A nanobody against a clostridial DUF1659 protein

The target is a DUF1659 domain-containing protein from Clostridium, possibly just one domain of it. Its binding site runs from a strand, through a loop, onto a helix.

Target sequence: MPAETSLVSKSLILEIENGTKSSGEILYRKKTFSGLNPNATPEDLLVVAKAIKAVLADNTGRFLESDLSELIEV

Starting nanobody: QVQLQESGGGLVQAGGSLRLSCAVSGISVSYAVVYWYRQAPGKQRELVAIIIGGSPTEYADSAKGRFTISRDNTKNTVYLQMDNLKPEDTAVYYCNAYYDRTEYWGQGTQVTVSS

Predicted starting complex, target first:
Amino acid sequence: MPAETSLVSKSLILEIENGTKSSGEILYRKKTFSGLNPNATPEDLLVVAKAIKAVLADNTGRFLESDLSELIEV
Amino acid sequence: QVQLQESGGGLVQAGGSLRLSCAVSGISVSYAVVYWYRQAPGKQRELVAIIIGGSPTEYADSAKGRFTISRDNTKNTVYLQMDNLKPEDTAVYYCNAYYDRTEYWGQGTQVTVSS
């Protein structure tokens, strides 16, 4: 049966340093910023992520985009 | 045309409070990232607070516990509530909005904290 997706929400996730393993590997926790413009581009998300990083005390890891989409039978 | 207009600055005694407003026209604050910056004489402009869509607010260390950023979507306005003000908070405060690859700035409002 035919199906489509419809974007419901867009979120930005920053990895924040949260200790190390005994091996020395850096551990990260994730912090999510929801309610972003559904039409935001990757460039927009990076601008926002860097601004957030600038006020955080901890070092950051990756910047991630999380999109939630509805599955729709058509 | 997108416009940002700050208000609410003024002279206040140390330990006092002020609420700054950033009235926004031309874009919806619901989907913008809005920042408060400040610049003291002879110092670099510094980021104070960020509010993002439906996300929790973030603050610079110098503002944590004393300042609160908030948004009223029905008035399309962002606020900075500043409590327990100190002379080192004296600066021109600017609001800045980022929306659709474009950055918009207000003209600034002076905050002066006397000892």

All complexes here are computer models, so every binding outcome is a prediction and not a measurement. Numbering is sequential along each chain, with no antibody numbering scheme. Mutations are always in the binder, and each variant is compared with the parent, the best design so far.

At the outset, the binder's CDR1 meets the target's loop and helix, CDR2 spans strand and helix, and CDR3 lies near target Asp44.

What happens with valine in place of Tyr98 and phenylalanine in place of Tyr99, both in CDR3?

Result: Predicted binding is reduced. The parent's Tyr98 hydrogen-bonds to target Asp44 and rests against Asp44 and Val47, while Tyr99 only grazes target Asn37. The variant cannot be placed reliably, but valine plausibly lacks the reach of the ring it replaces.

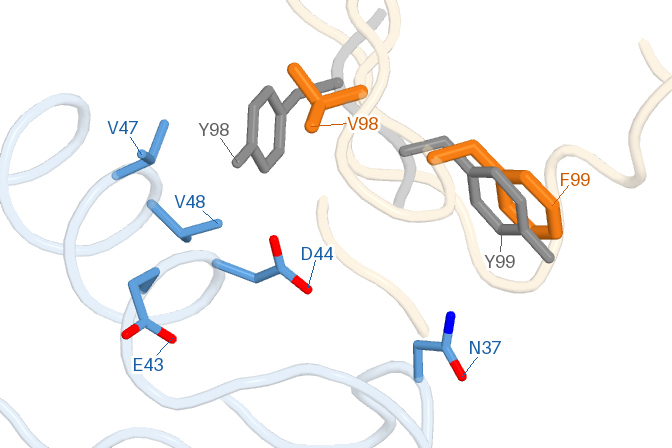
Valine for Tyr98 and phenylalanine for Tyr99 near target Asn37, Asp44 and Val47, with old side chains gray, new ones orange and target residues blue. Each close-up shows one of several predicted models, with close polar atoms joined by dashes; the discussion ignores those that don't recur across predictions.

How about tyrosine in place of Glu58, in CDR2, and asparagine in place of Tyr98?

Result: The calculation disfavors this pair. It yields no trustworthy binding geometry. Glu58 gives up a salt bridge with target Lys31 and position 98 loses its ring, so either could be responsible.

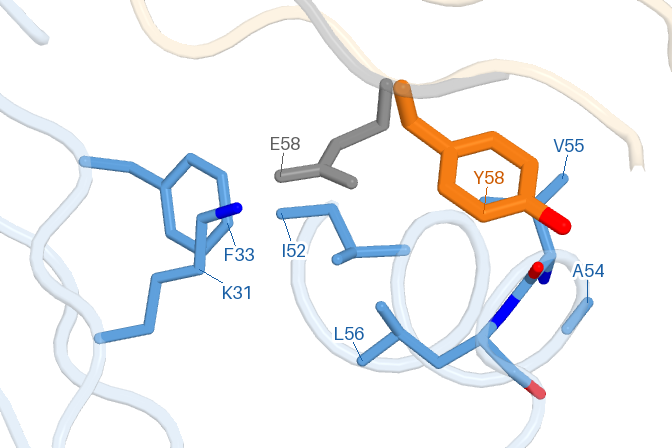
Tyrosine for Glu58, laid onto the parent's pose, near target Lys31, Phe33 and Val55.

What does CDR1 make of methionine in place of Tyr31 and phenylalanine in place of Tyr35?

Result: Predicted binding is essentially unchanged, and the parent stays. Met31 keeps contact with target Asn37 but not Pro38. Phe35 meets target Ala51 as tyrosine did, now joined by framework Leu47. Neither tyrosine hydroxyl appears essential.

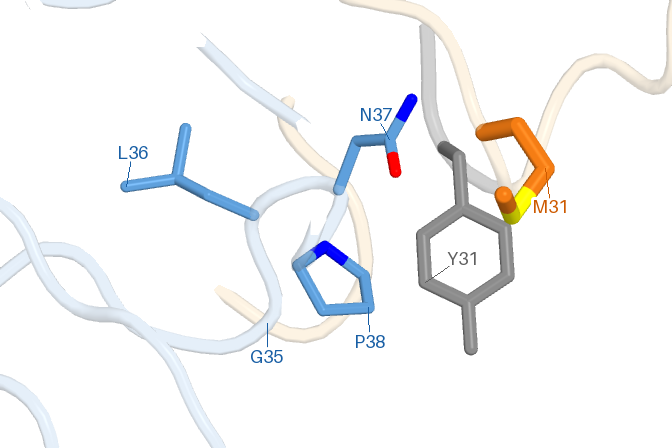
Methionine for Tyr31 beside target Asn37 and Pro38.

What follows from phenylalanine in place of Tyr98 and leucine in place of Asp100?

Result: This is expected to enhance affinity, and the variant becomes the parent. Asp100 sat near target Asp44, like charge against like; Leu100 instead lies against target Asn37 and Asn39. Phe98 loses the hydrogen bond to Asp44 but adds contact with target Val48. Relieved repulsion and better packing may both contribute.

Elsewhere, the backbone of Tyr31 gains a hydrogen bond to target Asn37, and Leu47 reaches target Ala51. Pro56 takes over from Ser55 against target Phe33, and Ser55 loses a hydrogen bond to the target's Ser34 backbone.

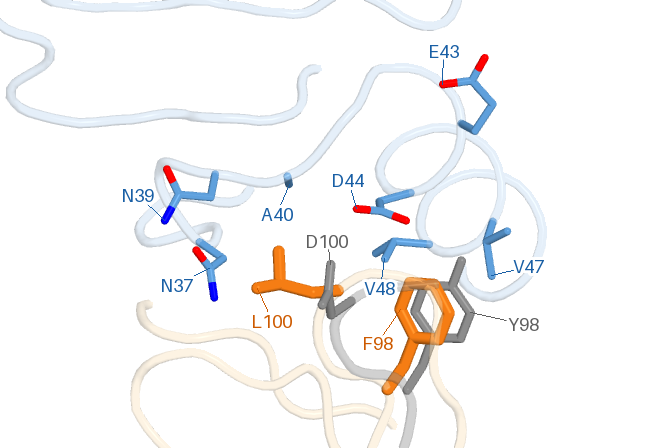
Phenylalanine for Tyr98 and leucine for Asp100 among target Asn37, Asn39, Asp44, Val47 and Val48.

And leucine in place of Tyr31, with glutamine in place of Glu103 in CDR3?

Result: Predicted binding is improved, and both mutations are carried forward. Leu31 retains the backbone bond and contact with target Asn37, though it loses Pro38. Glu103 had no lasting contact, and Gln103 just brushes target Val47. These contacts explain little, although shedding negative charge may suit an acidic target.

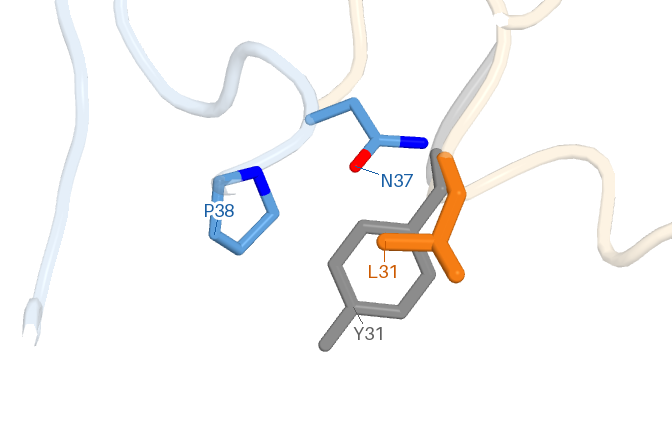
Leucine for Tyr31 next to target Asn37 and Pro38.

What if CDR3 has tryptophan in place of Tyr99 and serine in place of Leu100?

Result: A large drop in affinity is predicted. No dependable complex emerges. Serine is probably too small to cover target Asn37 and Asn39 as leucine does, and the bulkier tryptophan could disturb CDR3.

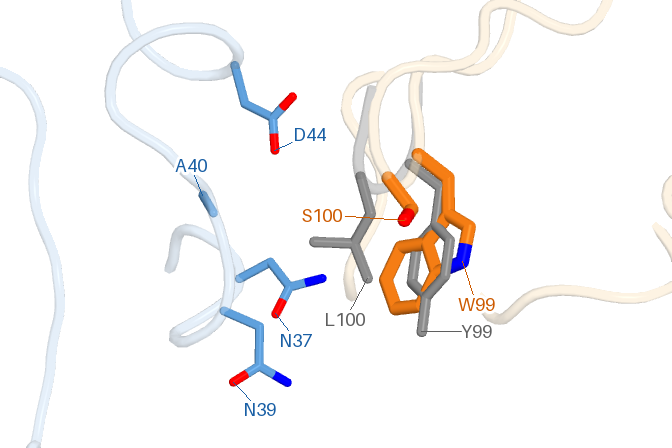
Tryptophan for Tyr99 and serine for Leu100 near target Asn37, Asn39 and Asp44.

What comes of aspartate in place of Val33, in CDR1, and phenylalanine in place of Pro56, in CDR2?

Result: The pair is strongly disfavored by the calculation. The binder's position becomes uncertain. Val33 lay against target Val48, a hydrophobic spot where burying a charge should be costly. Phe56 might also crowd target Phe33, which proline touched.

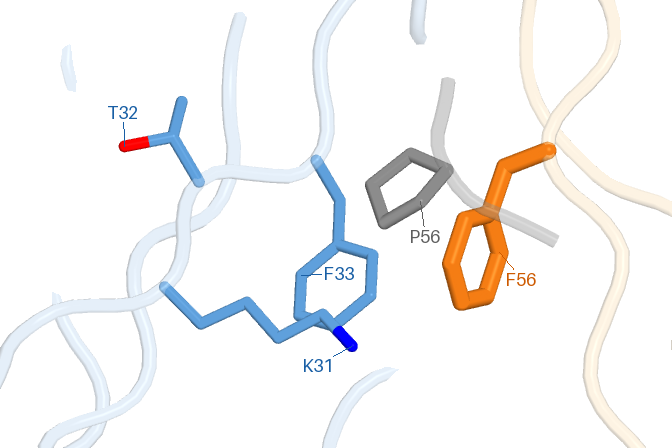
Phenylalanine for Pro56 near target Lys31, Thr32 and Phe33.

How does the binder fare with valine in place of Ile52, in CDR2, and threonine in place of Tyr99?

Result: These mutations are expected to hurt badly. Yet Val52 still meets target Phe33 and Leu36, and Thr99 skims target Asn37 as tyrosine did. The visible loss is the backbone bond from Leu31 to Asn37. Valine may fill its space less well, or Tyr99 may support the binder's loops; the contacts do not settle it.

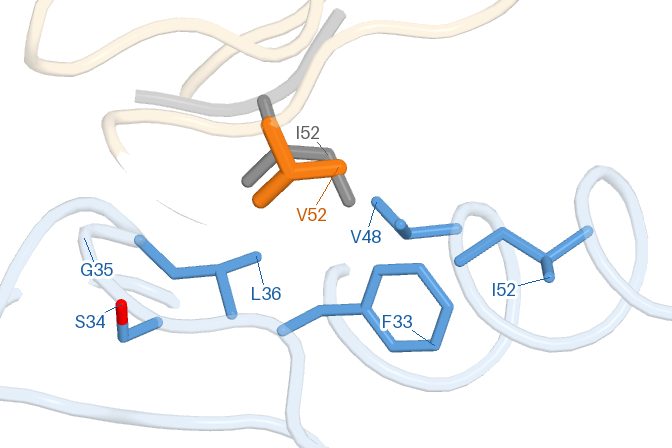
Valine for Ile52 near target Phe33, Leu36, Val48 and Ile52.

What about threonine in place of Ser28, in CDR1, and aspartate in place of Pro56?

Result: The calculation favors this variant, making it the new parent. Position 28 has no persistent target contact before or after. Asp56 stays against target Phe33 and adds hydrogen bonds to the backbone and side chain of target Ser34. Proline's side chain cannot make such bonds, so they are the likelier source of the gain.

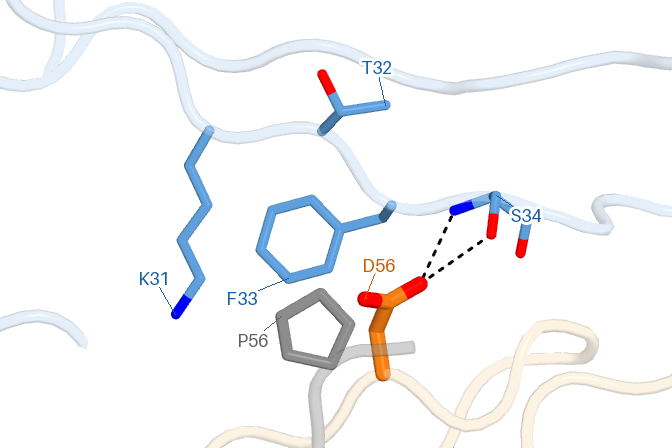
Aspartate for Pro56 alongside target Phe33 and Ser34.

What is the effect of proline in place of Ile50, in CDR2, and tyrosine in place of Leu100?

Result: Predicted binding falls sharply. The model finds no convincing arrangement. Ile50 covered target Ala51 and Ile52, and proline may both remove that packing and distort the binder's strand. Tyrosine may also fit the target's loop less well than leucine.

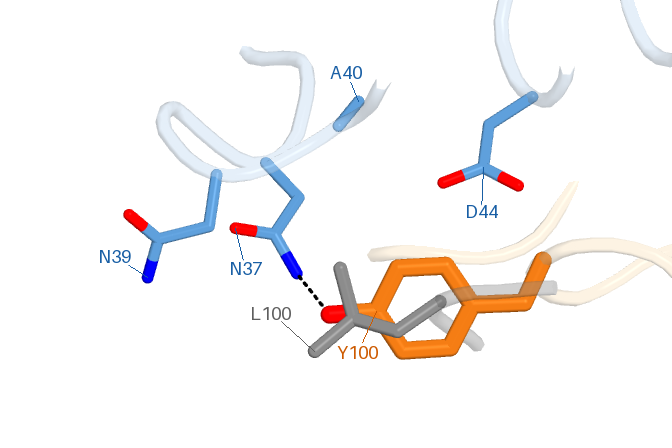
Tyrosine for Leu100 near target Asn37, Asn39 and Ala40.

Suppose we put aspartate in place of Glu58 and methionine in place of Phe98?

Result: Affinity is expected to be much reduced. The placement is too uncertain to read contacts from. Aspartate keeps the charge but may fall short of target Lys31, while flexible methionine offers no flat ring to target Asp44, Val47 and Val48.

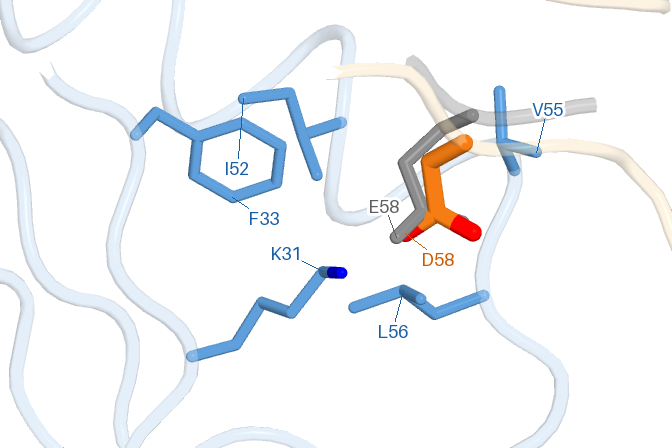
Aspartate for Glu58 near target Lys31, Phe33 and Ile52.

And at the same positions, valine in place of Glu58 and histidine in place of Phe98?

Result: This is expected to help, and the parent now takes both mutations. Val58 forgoes the salt bridge with target Lys31 but nestles against target Phe33, Ile52 and Val55, a hydrophobic patch that plausibly suits it better. His98 loses target Val48, keeps Val47 and restores a hydrogen bond to Asp44, combining a ring with a polar group.

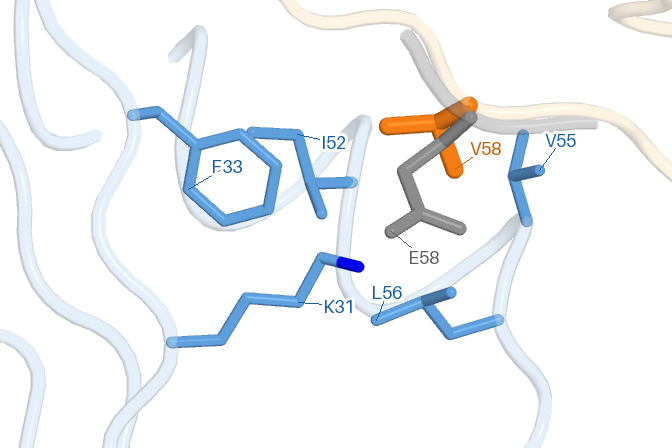
Valine for Glu58 among target Lys31, Phe33, Ile52 and Val55.

Where do leucine in place of Tyr35 and tyrosine in place of Gln103 lead?

Result: The variant is disfavored by the calculation. Tyr103 makes firmer contact with target Val47, and binder Ala60 reaches target Val55, but Leu35 hardly meets target Ala51. Since phenylalanine kept that contact earlier, it may take a ring to reach so small a side chain.

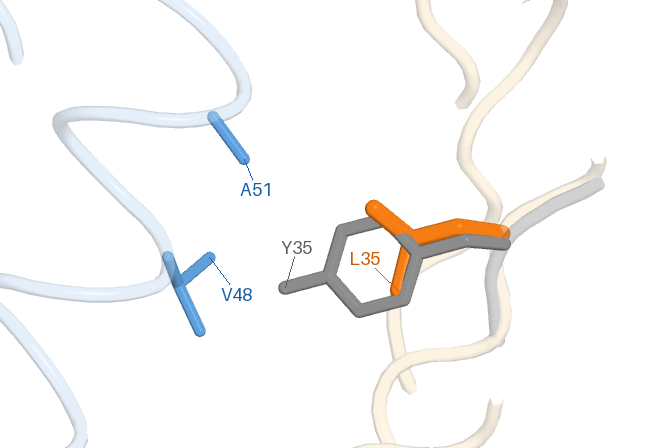
Leucine for Tyr35 near target Val48 and Ala51.

What do we get from glutamate in place of Asp56 and lysine in place of Arg101, in CDR3?

Result: Predicted binding stays about level, so the parent is retained. Glu56 preserves the contact with target Phe33 and the hydrogen bonds to target Ser34, also leaning against Ser34. Position 101 bonds to target Asp44 through its backbone, which lysine supplies equally well.

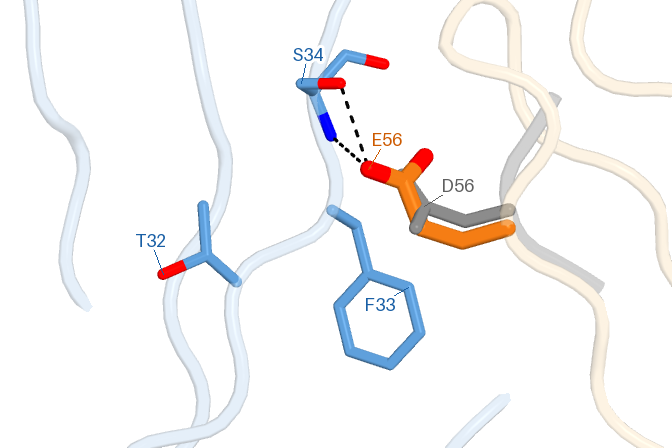
Glutamate for Asp56 beside target Thr32, Phe33 and Ser34.

What happens with glutamate in place of Val58 and aspartate in place of Tyr99?

Result: The calculation heavily disfavors the combination. Glu58 regains the salt bridge with target Lys31 but loses target Ile52 and Val55. Asp99 makes a backbone hydrogen bond to target Asn37, while Leu31 loses its own. Leu100 shifts from target Asn39 to Ala40, and Arg101 lets go of target Asp44. The new polar contacts apparently cannot repay these losses.

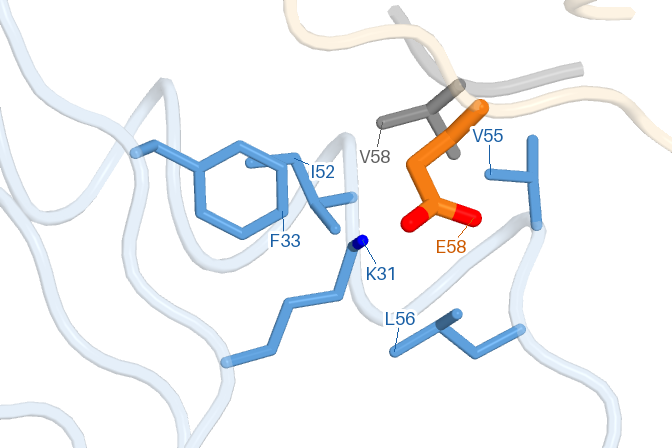
Glutamate for Val58 near target Lys31, Phe33, Ile52 and Val55.

What about alanine in place of Gly53, in CDR2, and glycine in place of Tyr99?

Result: This is expected to hurt. Gly53 lightly touched target Ser34 and Gly35; alanine keeps only Gly35. Gly99 grazes target Asp44 instead of Asn37. Binder Ala60 and Leu100 pick up target Val55 and Ala40, respectively, but Leu31 again loses its bond to Asn37. That loss accompanies threonine, aspartate and glycine at 99, suggesting that Tyr99 shapes the interface indirectly.

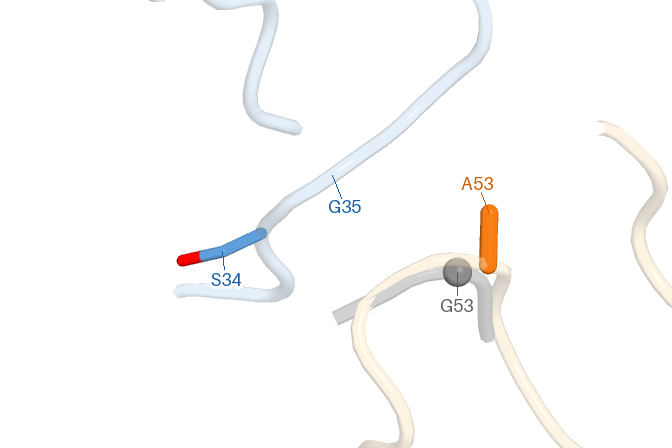
Alanine for Gly53 beside target Ser34 and Gly35.

The best design overall is the variant that introduced Val58 and His98, which also carries Thr28, Leu31, Asp56, Leu100 and Gln103. Its predicted binding is far better than the starting nanobody's, and its interface is modelled with confidence.

Final sequence: QVQLQESGGGLVQAGGSLRLSCAVSGITVSLAVVYWYRQAPGKQRELVAIIIGGSDTVYADSAKGRFTISRDNTKNTVYLQMDNLKPEDTAVYYCNAHYLRTQYWGQGTQVTVSS

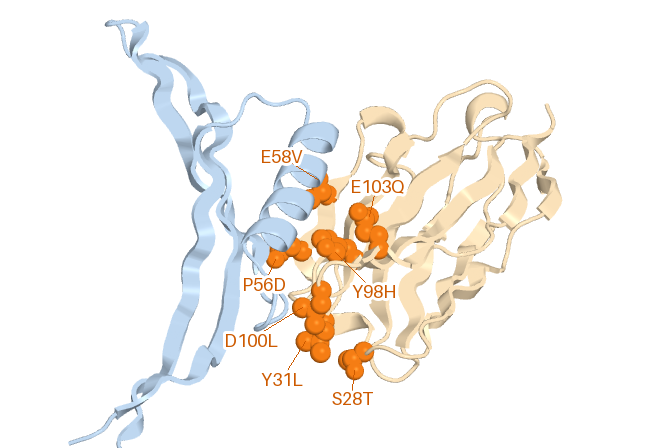
The whole final complex, target pale blue and binder pale orange, with side chains that differ from the start as orange spheres.

So what does this target want? Mutations came in pairs, so individual preferences are inferences. The predictions favor hydrophobic cover for the helix and neighboring strand: binder Val33 on target Val48, an aromatic ring at 35 on Ala51, and Leu47, Ile50, Ile52 and Val58 across the target's Phe33, Leu36, Ala51, Ile52 and Val55.

Around that core, they favor aspartate or glutamate at binder position 56 for target Ser34, a ring such as histidine at 98 for target Asp44 and Val47, and leucine at 100 for target Asn37 and Asn39. Backbone hydrogen bonds from binder positions 31, 54 and 101 hold target Asn37, Ser34 and Asp44, respectively, and the side chains at 31 and 101 have some latitude.

The predictions argue against negative charge at binder positions 33 and 100, proline at 50, shortening Ile52, and giving up hydrophobic contact at 58 for a salt bridge. They also favor keeping Tyr99: it scarcely touches the target, yet every variant that replaces it is predicted to bind less well.